Point mutants of a minibinder against an Opitutae cyclic phosphodiesterase-like protein

The starting design was a 72-residue minibinder that laid two helices across a surface formed mostly by loops on its target, a cyclic phosphodiesterase-like protein from Opitutae. All structures and binding changes reported here were predicted computationally, not observed in experiments.

Target sequence: MKARHHSYWLMPCPDDHSLLQGIIKELAHRYDTPVFPPHLTLFAGPASPEGEASQILDTLQEKQIPESLVVTGLDATTRYTMTLFLRCQPVPELFALHDLIGKQAPPSEYLLDPHLSLLYADLPLSTKQGLAHELALPLRKIRFDRIRIVGHPSPVESQEDLSDFQDIAEREFHQDS

Starting binder sequence: GLKEELRRILKALADLYWATVQYTNDVFRAYRKNPGVYESEEDYERDIRMLKRIIKIILAIAFAVERLEKAV

In silico complex, binder last:
Amino acid sequence: MKARHHSYWLMPCPDDHSLLQGIIKELAHRYDTPVFPPHLTLFAGPASPEGEASQILDTLQEKQIPESLVVTGLDATTRYTMTLFLRCQPVPELFALHDLIGKQAPPSEYLLDPHLSLLYADLPLSTKQGLAHELALPLRKIRFDRIRIVGHPSPVESQEDLSDFQDIAEREFHQDS
Amino acid sequence: GLKEELRRILKALADLYWATVQYTNDVFRAYRKNPGVYESEEDYERDIRMLKRIIKIILAIAFAVERLEKAV
Repeated sequence: MKARHHSYWLMPCPDDHSLLQGIIKELAHRYDTPVFPPHLTLFAGPASPEGEASQILDTLQEKQIPESLVVTGLDATTRYTMTLFLRCQPVPELFALHDLIGKQAPPSEYLLDPHLSLLYADLPLSTKQGLAHELALPLRKIRFDRIRIVGHPSPVESQEDLSDFQDIAEREFHQDS
Repeated sequence: GLKEELRRILKALADLYWATVQYTNDVFRAYRKNPGVYESEEDYERDIRMLKRIIKIILAIAFAVERLEKAV
């Protein structure tokens, strides 16, 4: 029985979400793998006591949330949840947000690695790398307007684990544009 | 020009950051799966401390280069 974790997801704005979701769905259909919402993980660790994750989200201010991140490339790894992903430029504001969440959440060894996954698949690395090499970058910049907290088993290694995700809370930012 | 070169350096630093974090995560997972890959927990903890220090140095350099790029 896997431990429960909370992940804090920086979510793309509606237009970028629609574009990225389309790519995720197309890849999931091609490889018969799960569909998941496009997101960038800001922080992940042991589940907070009931209600505390939502309270952490409530402490965040509009100016602390990056409006966008530059996409720096496509890559692949052997890990299930990092099969094919967009790499994003590490910027001070993002790491400050990560640290602000981490100060309030239960202790975690999560290392912020700014990326947005496009595919979760148990495929050979050479297949994943071929995809990363062939696929054109879908956008130069991702714009963000929400943070979502999800509860899930950890580590996430299979479709079964993905079926056990639970939405905990969500908060909108940057809504005036 | 200089601004373009700084942007190239920023991309290289982002790539280095990513690679170092992935390696560190690989060390985390390897130890969790089999602690015997290290002779002791102290050796493991020492390696993790060094990797975290390297990560902080990479970020400090990247953020400094970013400030220079914005100033040019």

On the binder's first helix, Tyr17 lay against target Phe95, Trp18 covered a patch that included target Arg87, and Val21, Thr24 and Phe28 gathered around target Leu111. The second helix set Leu59, Phe63 and Glu66 against the target stretch from Val91 to Phe95.

The first mutant had proline in place of Leu10, a first-helix residue that only grazed target Gln89. With this mutation, the complex was predicted to be less stable. Proline made the same faint contact, so the cost probably arose within the binder, since proline lacks the backbone hydrogen that a helix uses for hydrogen bonding.

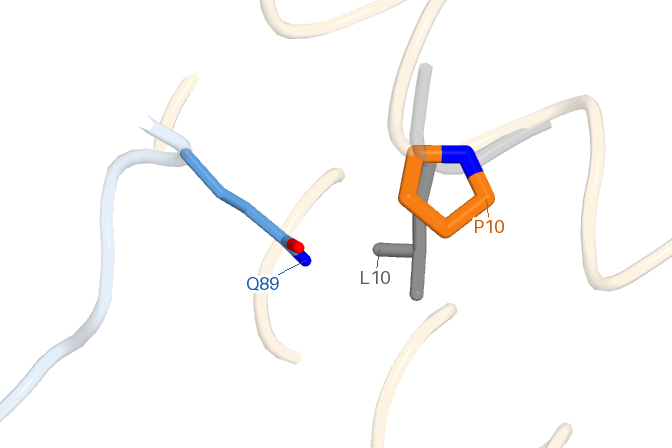
Proline (new side chain, orange) in place of binder Leu10 (old side chain, gray), with target Gln89 in blue. The close-ups each come from a single predicted structure, whose polar contacts are dashed; the text follows the consensus of the predictions, so the two can differ.

Arginine was next put in place of Tyr17, which rested on target Phe95 and hydrogen-bonded to the backbone of target Leu112. The mutation was notable for severely impairing predicted binding. The binder could not be placed reliably, but a flexible, charged side chain was plausibly a poor substitute for a flat ring bearing a hydroxyl.

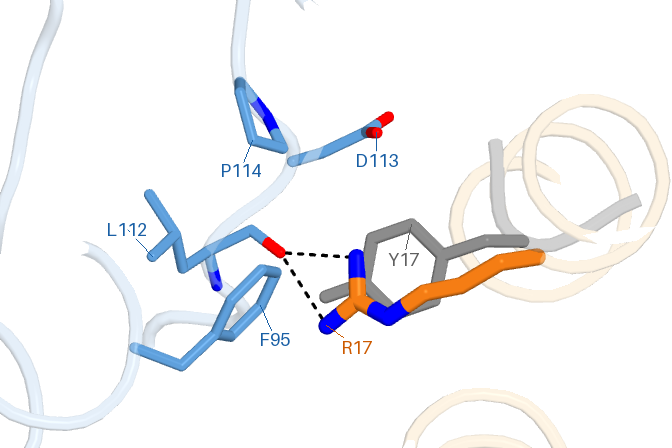
Arginine in place of binder Tyr17, with target Phe95, Leu112, Asp113 and Pro114.

On the second helix, isoleucine was tried in place of Phe63, whose ring lay against target Val91, Pro92 and Phe95. This mutant's computed affinity appeared far lower than that of the current lead, still the starting design. No dependable bound structure emerged. Because isoleucine is also hydrophobic, the patch probably required the reach and flat face of the ring.

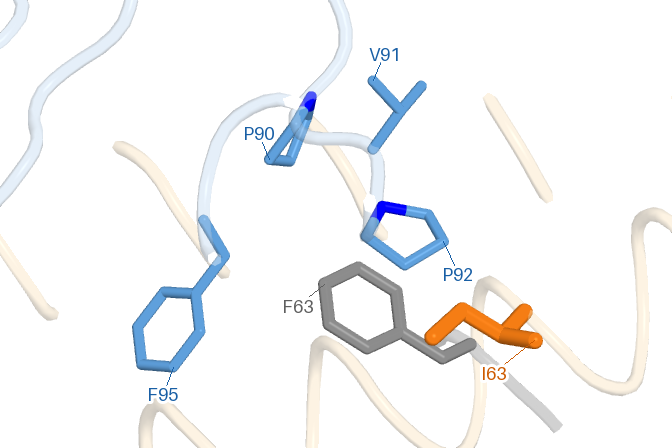
Isoleucine in place of binder Phe63, with target Pro90, Val91, Pro92 and Phe95.

Another mutant placed histidine at the same nonpolar patch, in place of Phe63. Once the binder acquired it, the complex was expected to be much less stable. Its position on the target was again uncertain. Aromatic character alone was apparently insufficient, perhaps because histidine is smaller and more polar than phenylalanine.

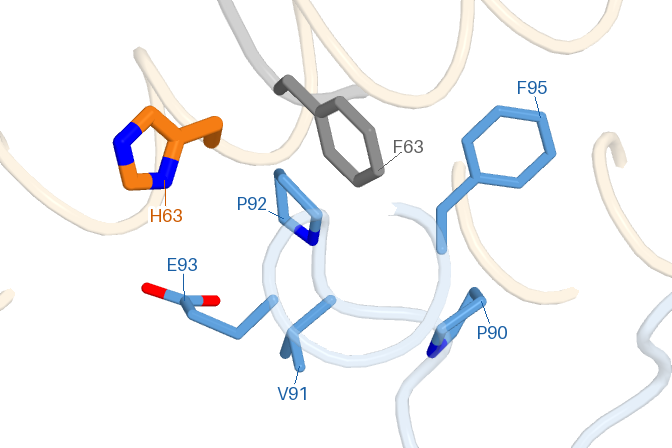
Histidine in place of binder Phe63, with target Pro90, Val91, Pro92, Glu93 and Phe95.

Valine was introduced in place of Gln22, a first-helix residue hydrogen-bonded to target Asp113. The mutation was of interest because it weakened modelled binding. Valine kept no consistent contact with the target, and the loss of the hydrogen bond, which its short hydrocarbon side chain cannot form, was the likely cause.

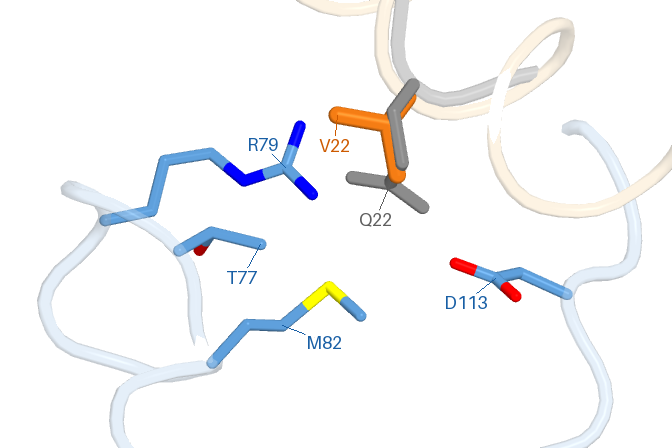
Valine in place of binder Gln22, with target Thr77, Arg79, Met82 and Asp113.

Histidine in place of Leu10 revisited the position that brushed target Gln89. Predicted affinity seemed about the same as that of the current lead, and the mutation was not kept. Histidine leaned on Gln89 and hydrogen-bonded to it. Elsewhere, binder Lys11 no longer sat near the like-charged target Arg87, and binder Val21 lost touch with target Asp113, so gains and losses may have cancelled.

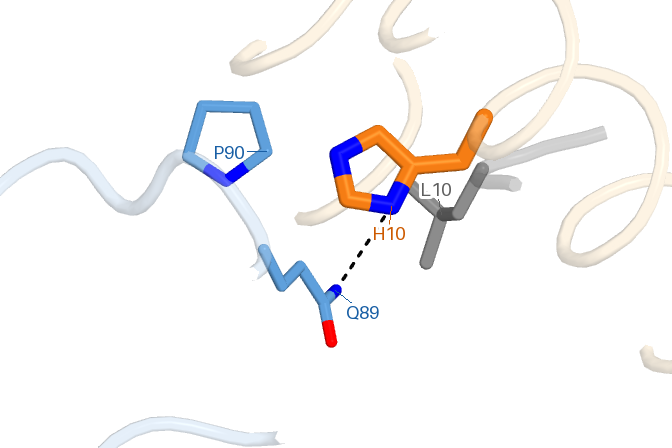
Histidine in place of binder Leu10, with target Gln89 and Pro90.

The next mutant carried glutamine in place of Leu59, which met target Phe95 from the second helix. Given this change, the modelled complex was less stable. Glutamine still reached Phe95, while binder Tyr17 gained contact with target Pro90 and binder Trp18 lost contact with target Thr77. A polar amide probably paid a price for shedding water against the nonpolar ring.

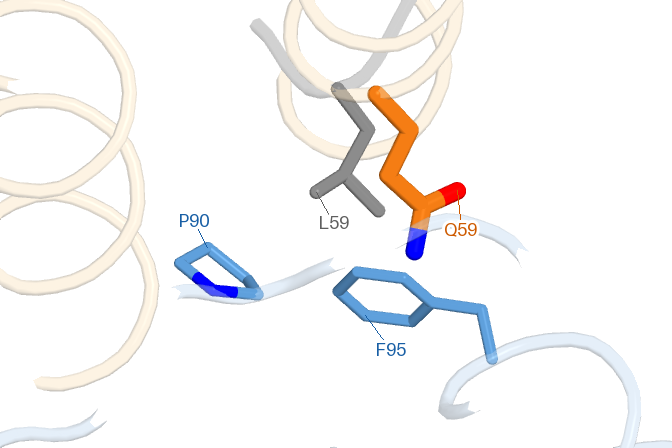
Glutamine in place of binder Leu59, with target Pro90 and Phe95.

Glycine was put in place of Arg29, a first-helix residue that touched target Arg79 despite their shared positive charge. The mutation was informative in that it hardly moved predicted binding, and the current lead stood. Glycine made no lasting target contact. Relief of repulsion may have offset the lost packing and glycine's low helix propensity.

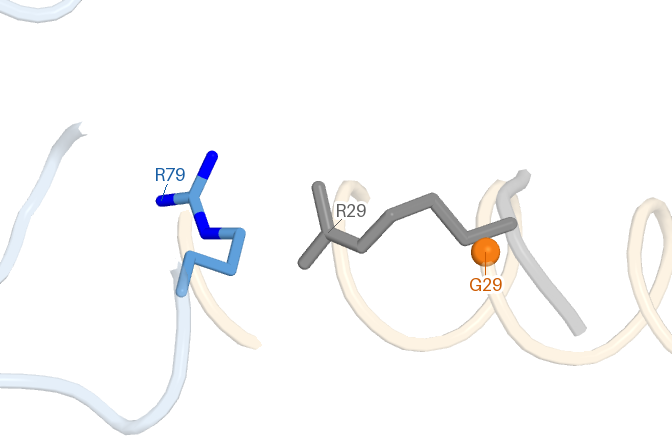
Glycine in place of binder Arg29, with target Arg79.

Phenylalanine in place of Tyr17 retained the ring that had met target Phe95, without the hydroxyl directed at the backbone of target Leu112. Computed affinity appeared to fall far below that of the current lead. Although no trustworthy bound arrangement was obtained, so large an effect from one hydroxyl suggested that the backbone hydrogen bond anchored the binder.

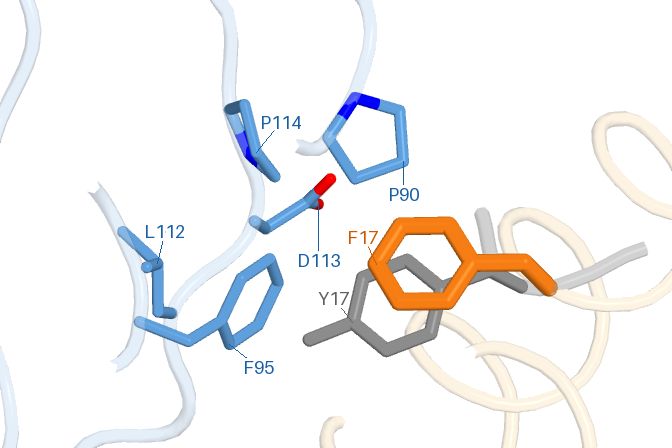
Phenylalanine in place of binder Tyr17, with target Pro90, Phe95, Leu112, Asp113 and Pro114.

Methionine was tried in place of Ile55, a second-helix residue in light contact with target Leu111. With methionine present, the complex was predicted to be more stable, and this mutant became the current lead. The longer, unbranched side chain settled against Leu111, probably filling space that isoleucine had left open. Elsewhere, binder Phe28 gained packing and binder Arg32 a salt bridge, both with target Glu109. Binder Leu59 reached target Pro90, and binder Arg29 ceased to press on target Arg79.

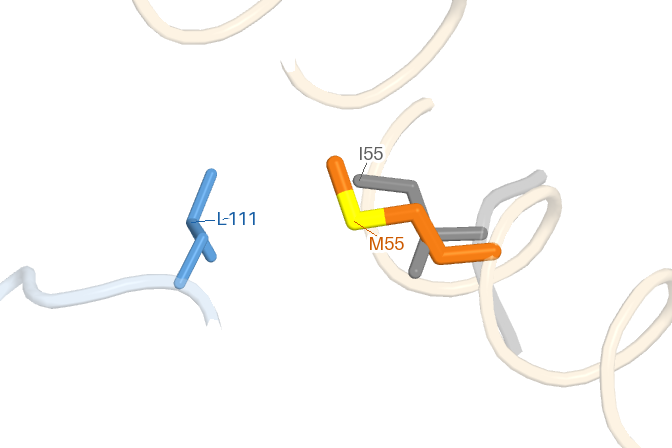
Methionine in place of binder Ile55, with target Leu111.

On that background, glutamine was put in place of Glu66, which by then only skimmed target Gln89, Val91 and Pro92. The mutation merited attention because it improved predicted binding, and it was carried forward. Glutamine made similarly faint contacts with target Pro90, Val91 and Pro92, which did not explain the gain. A neutral amide may have suited this largely nonpolar loop better than a negative charge.

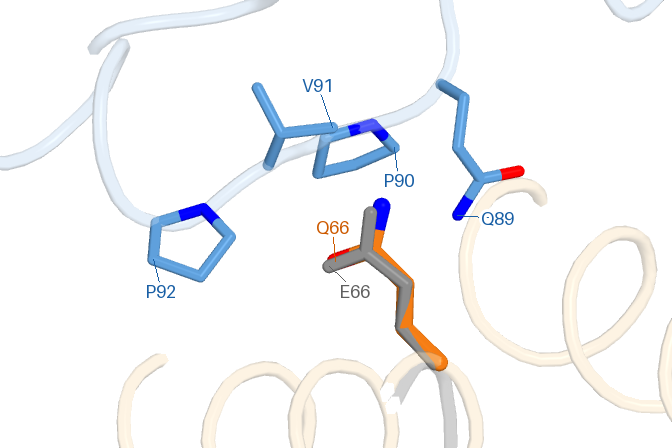
Glutamine in place of binder Glu66, with target Gln89, Pro90, Val91 and Pro92.

Serine was then introduced in place of Trp18, which in the current lead lay against target Thr77 and Arg87. The mutant's modelled affinity appeared higher, and it became the current lead. Serine hydrogen-bonded to target Arg87 and Asp113, suggesting that this charged patch was better served by a small hydroxyl group than by a bulky ring.

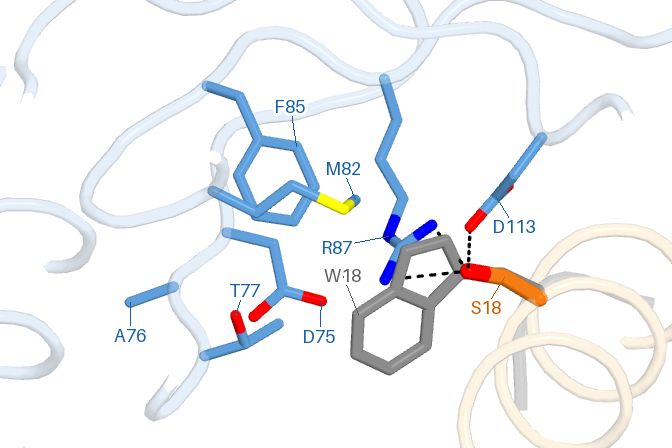
Serine in place of binder Trp18, with target residues including Thr77, Phe85, Arg87 and Asp113.

Lysine in place of Arg29 conserved the positive charge of a residue that was again touching target Arg79. With this mutation, the complex was expected to be about as stable as before, and the current lead was unchanged. Lysine held no persistent target contact, and binder Val21 parted from target Asp113. As with glycine, the result implied that this position contributed little overall.

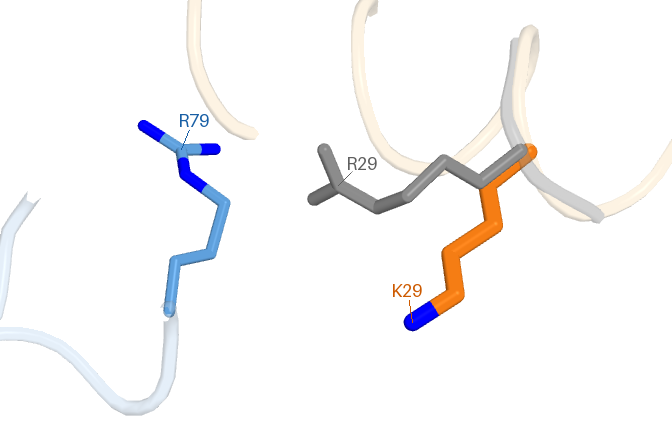
Lysine in place of binder Arg29, with target Arg79.

Tyrosine was tried in place of Met55, which rested on target Leu111. The mutation was instructive because it impaired computed binding, and methionine was retained. Tyrosine still contacted Leu111, but binder Arg32 lost its salt bridge to target Glu109, and binder Val21 its contact with target Asp113. Binder Gln66 also lost a hydrogen bond that it made to the backbone of target Pro90 in the current lead. The rigid, larger ring may have nudged both helices out of position.

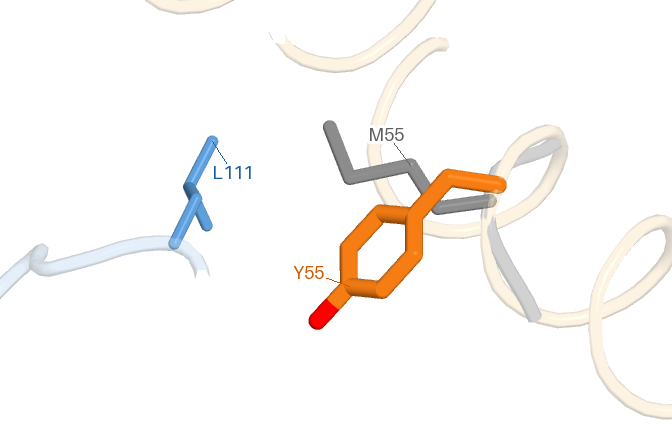
Tyrosine in place of binder Met55, with target Leu111.

Glutamate was put in place of Phe63, which now covered target Pro90, Val91, Pro92 and Phe95. Predicted affinity seemed far lower than that of the current lead. Glutamate kept only the Pro92 contact, and the hydrogen bond from binder Gln66 to the target backbone disappeared. As with isoleucine and histidine, losing the broad nonpolar ring was the likely cause, here compounded by a charge.

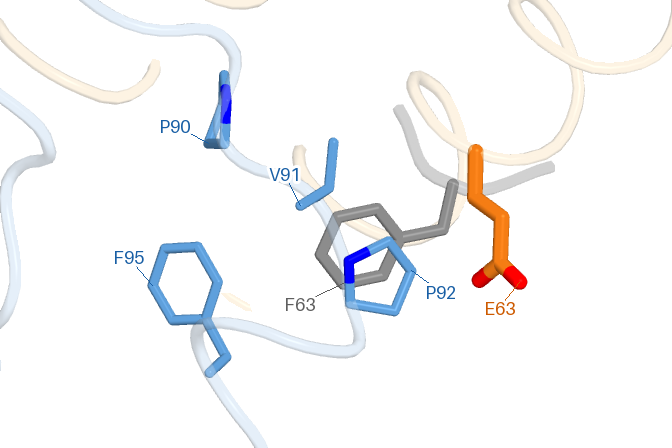
Glutamate in place of binder Phe63, with target Pro90, Val91, Pro92 and Phe95.

Arginine was introduced in place of Phe28, which lay against target Glu109 and Leu111. With this substitution, the modelled complex was about as stable as before, and the mutation was not adopted. Arginine kept both contacts and added a salt bridge to Glu109 and a hydrogen bond to its backbone. Binder Arg32 lost its own salt bridge to Glu109, so one arginine may simply have taken over from another.

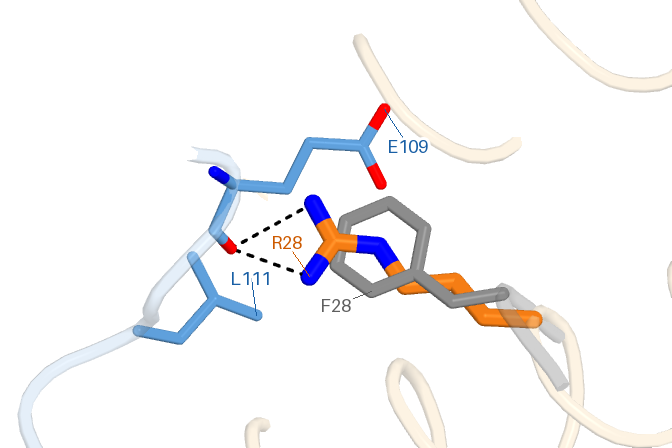
Arginine in place of binder Phe28, with target Glu109 and Leu111.

The best design overall had serine in place of Trp18, methionine in place of Ile55 and glutamine in place of Glu66. It was predicted to bind far better than the starting design, and its interface was modelled with confidence.

Final binder sequence: GLKEELRRILKALADLYSATVQYTNDVFRAYRKNPGVYESEEDYERDIRMLKRIMKIILAIAFAVQRLEKAV

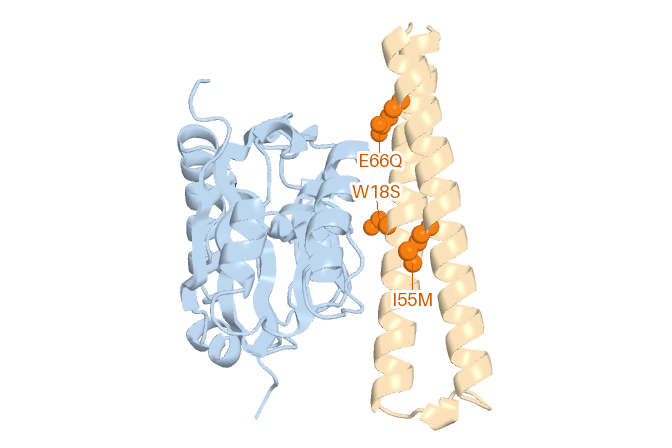
The final complex, with the target in pale blue, the binder in pale orange and the side chains that differ from the starting design as orange spheres.

Taken together, the predictions favored a binder anchored by two aromatic residues near target Phe95: tyrosine at position 17, hydrogen-bonded to the backbone of target Leu112, and phenylalanine at 63, spread over target Pro90 to Pro92. Around these, they favored leucine at 59 against target Phe95 and a flexible methionine at 55 against target Leu111. The preferred polar residues were uncharged: serine at 18 between target Arg87 and Asp113, glutamine at 66 beside the target backbone and, as tested in the starting design, glutamine at 22.

Binder positions 10, 28 and 29 tolerated some substitutions, but added polar contacts at 10 and 28 brought no clear predicted gain. The predictions disfavored every replacement tried at either aromatic anchor, a polar amide at 59, valine at 22, a bulky ring at 55, and proline at 10 within the first helix.